Tuning a helical minibinder against a bacterial cupin

The starting design is a 65-residue minibinder that lays its first and third helices, plus the loop after the first, across a largely hydrophobic sheet of its target, a bacterial cupin.

Target sequence: MDHDPLTAPIAGIETQDFVGAKIDSLAVGDARVKRMILPVGSRWSKGVKPIVGTEFCEHAHVGFLARGRFAGTYADGDTFDYQAPAIIAVDAGHDSWVEGDEEVVLIQFDFETETLERLGLTQRKRG

Starting binder sequence: MDKEKLKKLYERLKKAKFFDDFDKEEVELLEKRKPKVETEEDLIEFIKLMLKFIDKVAEKKAKKQ

Predicted complex (target, then binder):
Amino acid sequence: MDHDPLTAPIAGIETQDFVGAKIDSLAVGDARVKRMILPVGSRWSKGVKPIVGTEFCEHAHVGFLARGRFAGTYADGDTFDYQAPAIIAVDAGHDSWVEGDEEVVLIQFDFETETLERLGLTQRKRG
Amino acid sequence: MDKEKLKKLYERLKKAKFFDDFDKEEVELLEKRKPKVETEEDLIEFIKLMLKFIDKVAEKKAKKQ
Repeated sequence: MDHDPLTAPIAGIETQDFVGAKIDSLAVGDARVKRMILPVGSRWSKGVKPIVGTEFCEHAHVGFLARGRFAGTYADGDTFDYQAPAIIAVDAGHDSWVEGDEEVVLIQFDFETETLERLGLTQRKRG
Repeated sequence: MDKEKLKKLYERLKKAKFFDDFDKEEVELLEKRKPKVETEEDLIEFIKLMLKFIDKVAEKKAKKQ
């Protein structure tokens, strides 16, 4: 697993461990590229909510789901369910979890000066 | 993601100056693929190639220290 190209350590990258998830972050150009590695059984409302205290995750996600199945629900009852490989867009205001028995590897593009709404990338309903 | 949003994400990625940190050969490879990015699979393949070059950027930054 450690020599797997999707999860192999990247020399010189900023890495943090948050509630069992590994989050690598690198400034590239005028944006930030993040790799999130979420273990099987991860759920935002289970692990992160007790720490941050908000009702839902307030971070939007746009990027590439490279491994696993990443699913969740929004405050209004809409849901999302992405299976790798997939391009994802998840609006702020969600709960999320790793579905199934495979870890999630999510490559996220963070456009620090722009929100998903300004970019026209909001996901209001899965079709 | 629908096709309209896929194109908007791709256009934003092109504007994000990621290529400024890549070497000339890497930019040429990405430019060769640009005209054909219309489907989710196309964008995924483009992103996969870009991520290989992003790994090199991380290594270069580590060597500056």

In the binder's first helix, Leu9 and Leu13 cover a patch formed by target Val62, Phe109 and Phe111, while Arg12 pairs with target Glu114. Binder Phe18 reaches from the loop to target Val28 and Val33, and the third helix runs from target Ile87 past Phe64 to Leu26. Structures and binding outcomes alike come from a prediction model's view of each interface, and none is measured.

The first design combines Lys8→Ser in the first helix with Lys48→Met, Ala58→Lys and Lys61→Met in the third. The old residues touch target Gly120, Phe64, Leu26 and the Ala27 backbone, respectively. It is predicted to bind much worse than the start, with no reliable pose. Losing the hydrogen bond to target Ala27 or crowding Leu26 with a lysine could be responsible, but the effects cannot be separated.

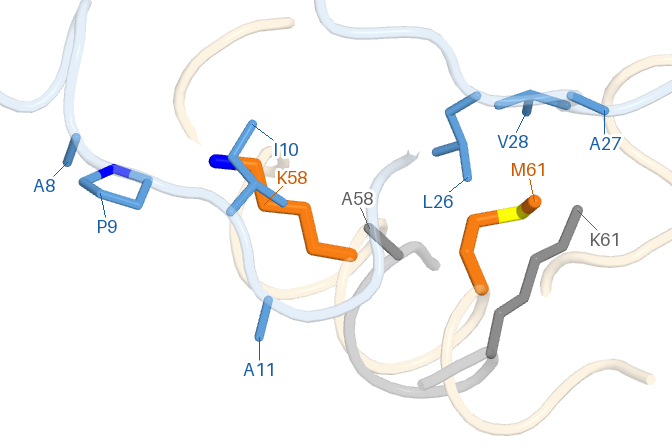
Ala58→Lys and Lys61→Met overlaid on the earlier pose near target Leu26 and Ala27, with old side chains gray, new ones orange and target residues blue. The close-ups each come from a single predicted structure, whose polar contacts are dashed; the text goes by what most predictions agree on, which may be fewer bonds.

Next come Lys8→Ile, Phe18→His, Ala58→Glu and Ala62→Thr. Binder Phe18 nestles among target Val28, Ala31, Val33 and Phe109; Lys8 and Ala58 meet target Gly120 and Leu26, and Ala62 grazes target Ala11 and Gly12. This is a much poorer predicted binder, and its placement is uncertain. Plausibly, histidine and glutamate are too polar for the greasy surfaces they would face.

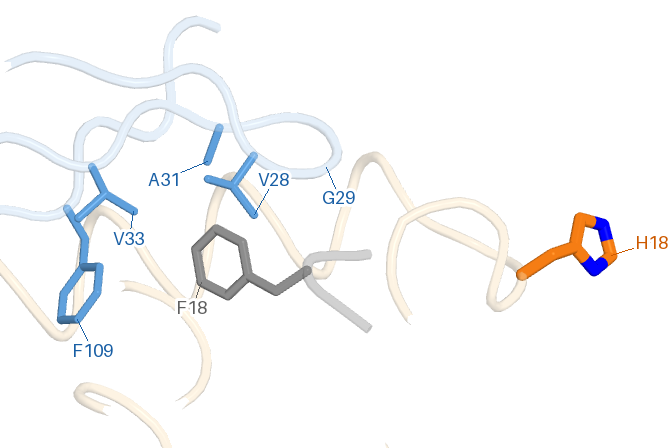
Phe18→His overlaid on the earlier pose, among target Val28, Ala31, Val33 and Phe109.

Another design makes Leu9→Tyr, Leu13→Lys and Lys48→Arg. Binder Leu9 rests against target Val62, Phe111 and Leu121, Leu13 against target Phe109, and Lys48 against target Phe64. It is expected to be a far weaker binder than the start. There is no dependable pose to inspect, but a bulky phenol and a charged amine seem poor substitutes for two leucines on a nonpolar patch.

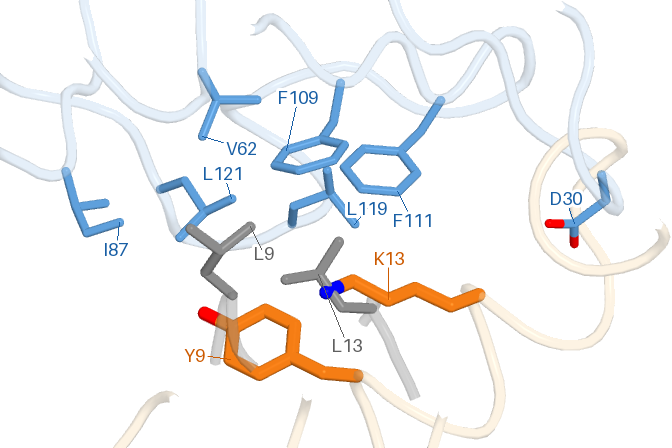
Leu9→Tyr and Leu13→Lys overlaid on the earlier pose, with target Val62, Phe109 and Phe111.

Phe18→Leu, Ile47→Arg, Ile54→Leu and Ala58→Lys are then tried together. In the third helix, Ile47 contacts target Phe64 and Phe109, Ile54 shares target Val28 and Val33 with the binder's Phe18, and Ala58 meets target Leu26. Predicted binding is much worse, and no clear arrangement emerges. Arginine at 47 is one suspect, since burying a charge without a partner is costly.

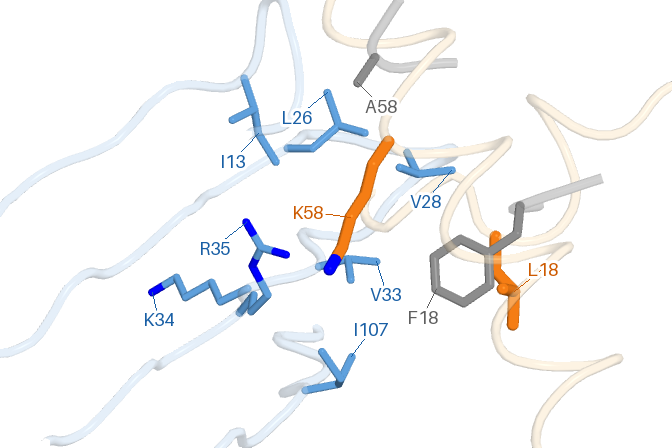
Phe18→Leu and Ala58→Lys overlaid on the earlier pose, near target Leu26, Val28 and Val33.

The following design carries Leu13→Arg, Lys17→Arg, Leu43→Met and Val57→Arg. The three hydrophobic originals touch target Phe109, Ile87 and Leu26, respectively, while loop residue Lys17 skims target Gly29 and Asp30. The result is a far poorer predicted binder that cannot be placed with confidence. The likely trouble is that positions 13 and 57 both bring a charge to nonpolar contacts.

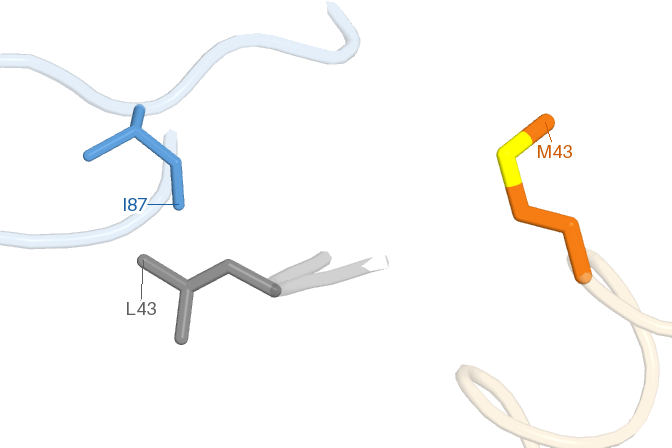
Leu43→Met overlaid on the earlier pose beside target Ile87.

Again from the start, the changes are Leu9→Tyr, Ile47→Lys, Lys48→Ile and Lys61→Val. Binder Leu9 sits by target Val62 and Phe111, Ile47 and Lys48 both meet target Phe64, and Lys61 hydrogen-bonds to target Ala27. This design is predicted to bind much worse. Its contacts are too uncertain to read, though tyrosine at 9 and a positive charge at 47 have each now appeared in two poor designs, which suggests these sites prefer their original hydrocarbon side chains.

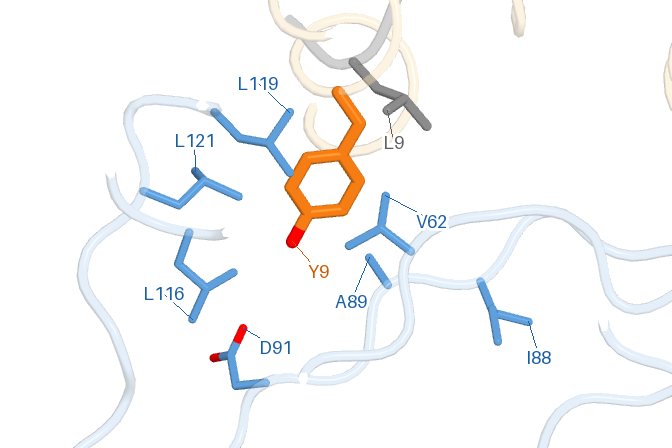
Leu9→Tyr with target Val62, Leu119 and Leu121.

The next combination is Leu6→Ile, Lys17→His and Glu59→Asn. Binder Leu6, in the first helix, lies against target Ile87; Lys17 brushes target Gly29 and Asp30, and Glu59, in the third helix, brushes target Ala11. It is expected to be a much stronger binder and becomes the best design so far, so all three changes carry forward.

The new residues keep the same neighbors. Elsewhere, binder Ala16 gains packing against target Asp30, while Lys5 loses its hydrogen bond to target Thr122, and Phe18 and Ile44 lose touch with target Ala31 and Ala86. The binder seems to settle a little differently, but these contacts do not explain the gain.

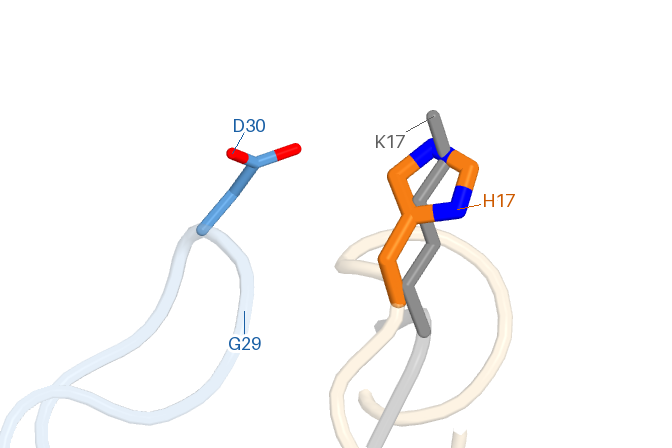
Lys17→His beside target Gly29 and Asp30.

On that background, Phe46→Tyr alters a third-helix ring that rests on target Phe64. The design is predicted to bind much worse, and it lacks a trustworthy pose. Only a hydroxyl has been added, so the ring probably occupies a tight or water-free space, either against the target or within the binder's own core.

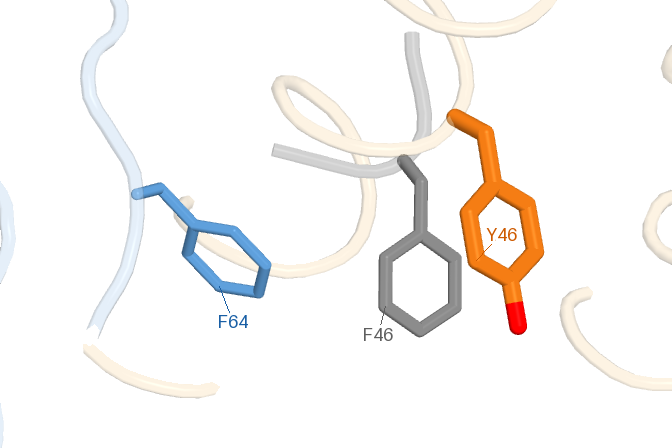
Phe46→Tyr overlaid on the earlier pose next to target Phe64.

Arg12→Leu, Ile44→Val and Ala58→Thr come next. In the best design so far, Arg12 forms a salt bridge with target Glu114 and leans on target Phe111 and Leu119. Ile44 meets target Leu6, Ala66 and Pro85, and Ala58 meets target Ile13 and Leu26. This is a much poorer predicted binder, with no settled placement. Leucine cannot keep the salt bridge, which may be the cost, although valine and threonine are also less comfortable in helices.

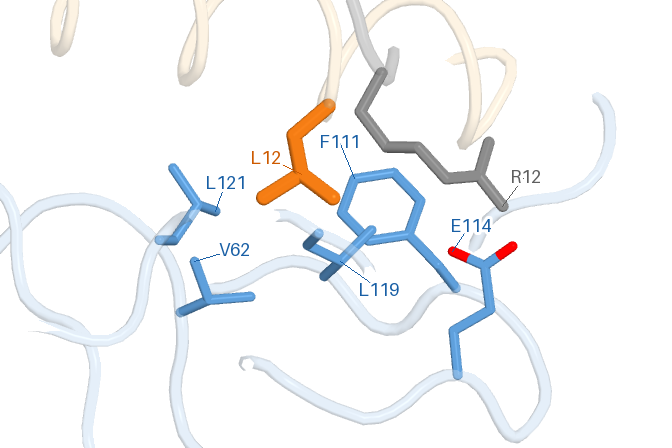
Arg12→Leu overlaid on the earlier pose, with target Phe111, Glu114 and Leu119.

Another design brings Ile6→Val, Ala58→Ile and Asn59→Gln. Binder Ile6 touches target Ile87, Ala58 touches target Ile13 and Leu26, and Asn59 just reaches target Ala11. It is expected to be a far weaker binder. Val6 holds no consistent contact, Ile58 keeps only target Leu26, and Gln59 remains peripheral. Binder Phe18 regains target Ala31, but Lys5 loses target Gln123 and Lys61 loses its hydrogen bond to target Ala27. Valine may be too short, and isoleucine may push the helix end away.

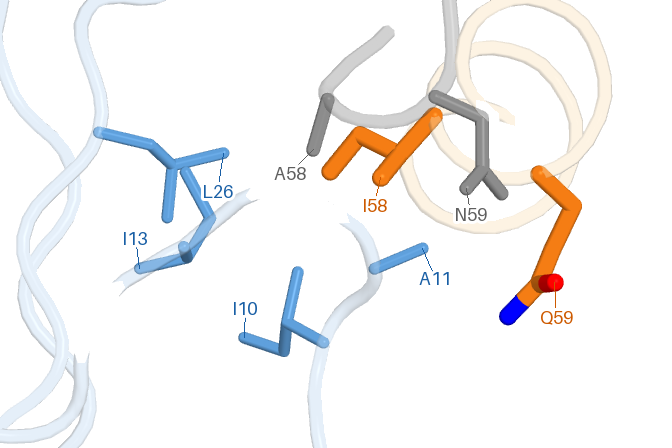
Ala58→Ile and Asn59→Gln near target Ala11, Ile13 and Leu26.

Ile47→Leu, Leu51→Ile and Ala62→Gln all fall in the third helix. Ile47 now sits on target Phe64 and Ala66, Leu51 on target Leu6 and Ile107, and Ala62 at the edge of target Gly12. Predicted binding is much worse, and the pose is unresolved. Leucine and isoleucine differ only in where they branch, so shape may matter here as well as hydrophobicity, though the glutamine cannot be excluded.

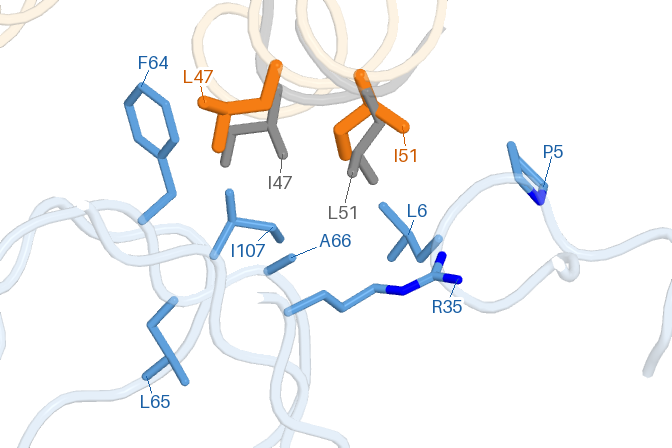
Ile47→Leu and Leu51→Ile overlaid on the earlier pose, with target Leu6, Phe64, Ala66 and Ile107.

Glu40→Asp shortens an acidic side chain at the start of the third helix, where it touches target Pro85. This is a better predicted binder, and the change is kept in the best design so far. Asp40 touches the same proline, so the contacts offer no explanation. One possibility is that aspartate, which often suits the beginning of a helix, steadies this end.

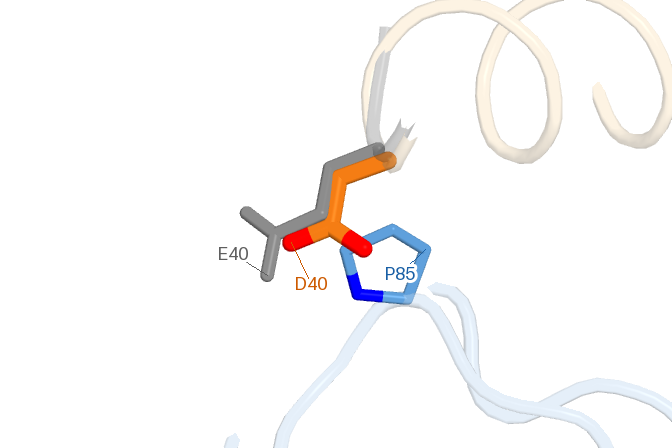
Glu40→Asp beside target Pro85.

From there, Asp40→Asn, Leu43→Met and Asn59→Phe are combined. Asp40 touches target Pro85, Leu43 touches target Pro85 and Ala86, and Asn59 grazes target Ala11. The design is predicted to bind about as well and is not kept. Asn40 stays on the proline, Met43 reaches target Phe64, Pro85 and Ile87, and Phe59 hardly engages. Unless effects cancel, position 40 needs no charge and position 43 accepts another flexible hydrophobic residue.

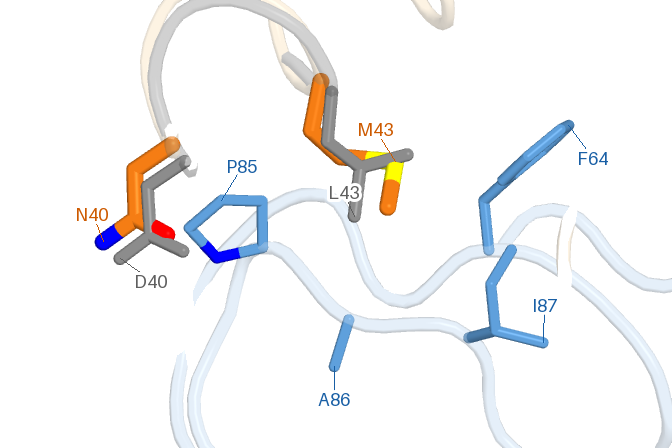
Leu43→Met and Asp40→Asn with target Phe64, Pro85, Ala86 and Ile87.

The next design has Ile6→Phe, His17→Gly, Asp21→Glu and Ile44→Leu. Binder Ile6 contacts target Ile87, loop residues His17 and Asp21 lightly touch the target's Val28 to Asp30 stretch, and Ile44 contacts target Leu6, Ala66 and Pro85. It is expected to be a stronger binder, and all four changes pass into the best design so far.

Phe6 spans target Phe64 and Ile87, while Glu21 lies against target Val28 and Gly29 and hydrogen-bonds to the Gly29 backbone. Gly17 stays marginal, and Leu44 keeps target Leu6 and Pro85. Binder Leu43 gains target Phe64 and Ile87, and Val57 gains target Leu26, as Lys5 and Met50 ease off target Leu121 and Phe64. Longer reach at 6 and 21 is a reasonable explanation, but no single change can take the credit.

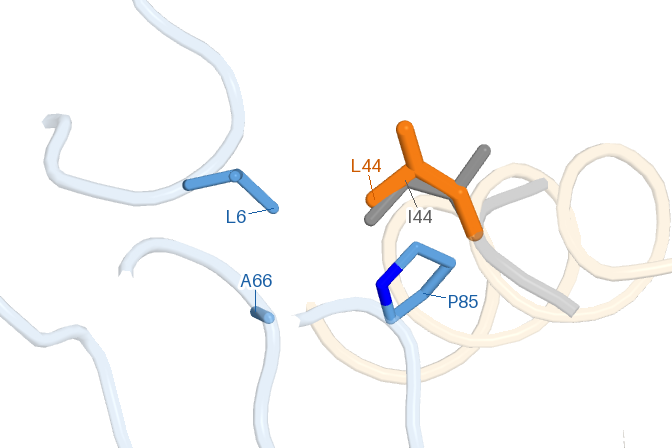
Ile44→Leu among target Leu6, Ala66 and Pro85.

Leu44→Arg then replaces the leucine lying against target Leu6 and Pro85. Predicted binding is essentially unchanged, so leucine stays. Arg44 keeps only the proline contact, and binder Lys8 picks up target Leu121. This site is probably near enough to the rim for arginine's carbon chain to pack while its charge reaches water.

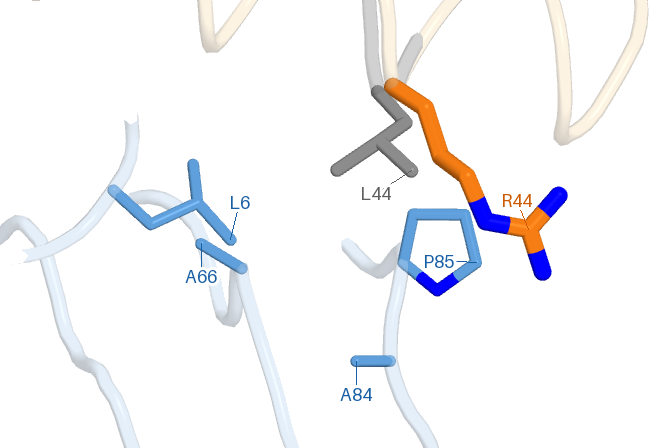
Leu44→Arg with target Leu6, Ala66, Ala84 and Pro85.

Lys36→Gly, Thr39→Asn and Met50→Phe are tried together. Lys36 in the second helix and Thr39 in the following loop have no lasting target contact, and Met50 only brushes target Phe64. This is a poorer predicted binder. Phe50 settles against target Phe64 and Phe109 and binder Phe18 gains target Ala31, but Ile54 loses target Val33. The ring may displace its neighbors, or the other two changes may loosen the turn into the third helix.

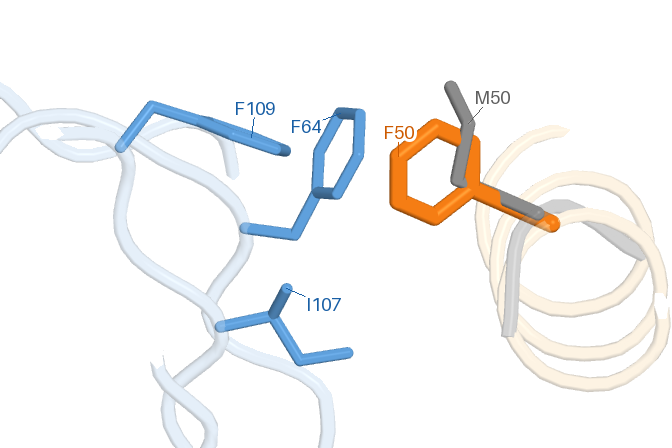
Met50→Phe near target Phe64, Ile107 and Phe109.

Lys48→Leu removes a charge from a third-helix position that now rests on target Pro5 and Leu6. The design is an equally good predicted binder, and lysine is retained. Leu48 has the same partners, while binder Met50 gains target Phe109 and Leu44 loses target Leu6. Lysine's carbon chain apparently supplies the packing needed here already.

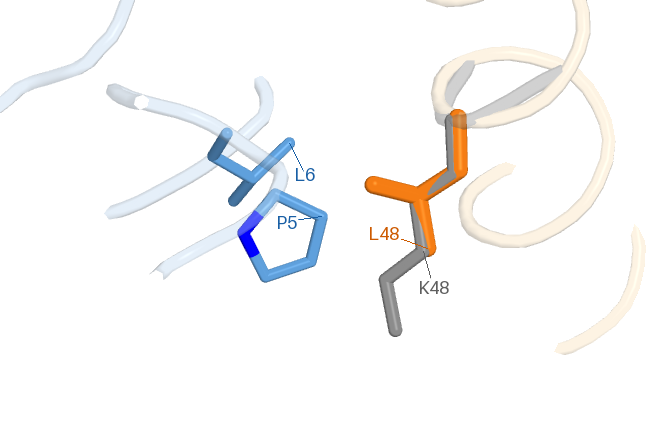
Lys48→Leu beside target Pro5 and Leu6.

The best design overall carries Leu6→Phe, Lys17→Gly, Asp21→Glu, Glu40→Asp, Ile44→Leu and Glu59→Asn. It is predicted to bind much better than the start, with a confidently modeled interface.

Final binder sequence: MDKEKFKKLYERLKKAGFFDEFDKEEVELLEKRKPKVETDEDLLEFIKLMLKFIDKVANKKAKKQ

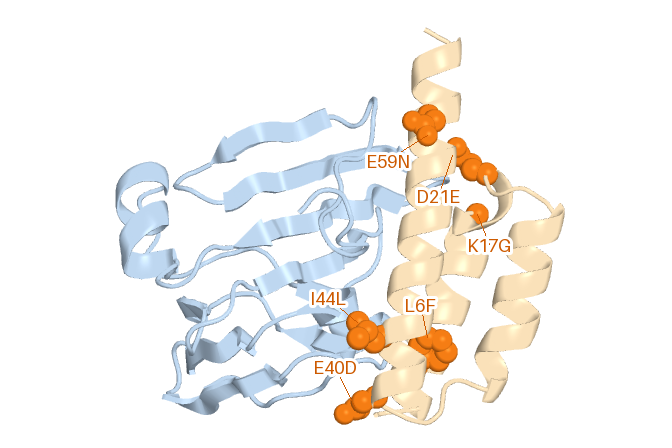
The whole final complex, with the target pale blue, the binder pale orange and side chains that differ from the start as orange spheres.

For this target, the predictions favor a closely fitted hydrophobic face over its Phe64, Ile87, Phe109 and Phe111. The binder supplies that with phenylalanines at 6, 18 and 46, leucines at 9 and 13, isoleucine at 47, and leucine or methionine at 43. Binder Leu51, Ile54, Val57 and a small Ala58 extend the face toward target Ile107, Val33 and Leu26. Around it, the favored design keeps polar links from binder Arg12 to target Glu114, from Ala16 to the target Asp30 backbone, and from Glu21 to the target Gly29 backbone. A short polar residue suits binder position 40, while 44 and 48 accept either leucine or a long basic side chain.

The predictions disfavor tyrosine at binder position 46. They also disfavor designs with charges at 13, 47 or 57, tyrosine at 9, replacements for Arg12 or Phe18, larger residues at 58, or swapped branching at 47 and 51, although those warnings all come from changes made in combination.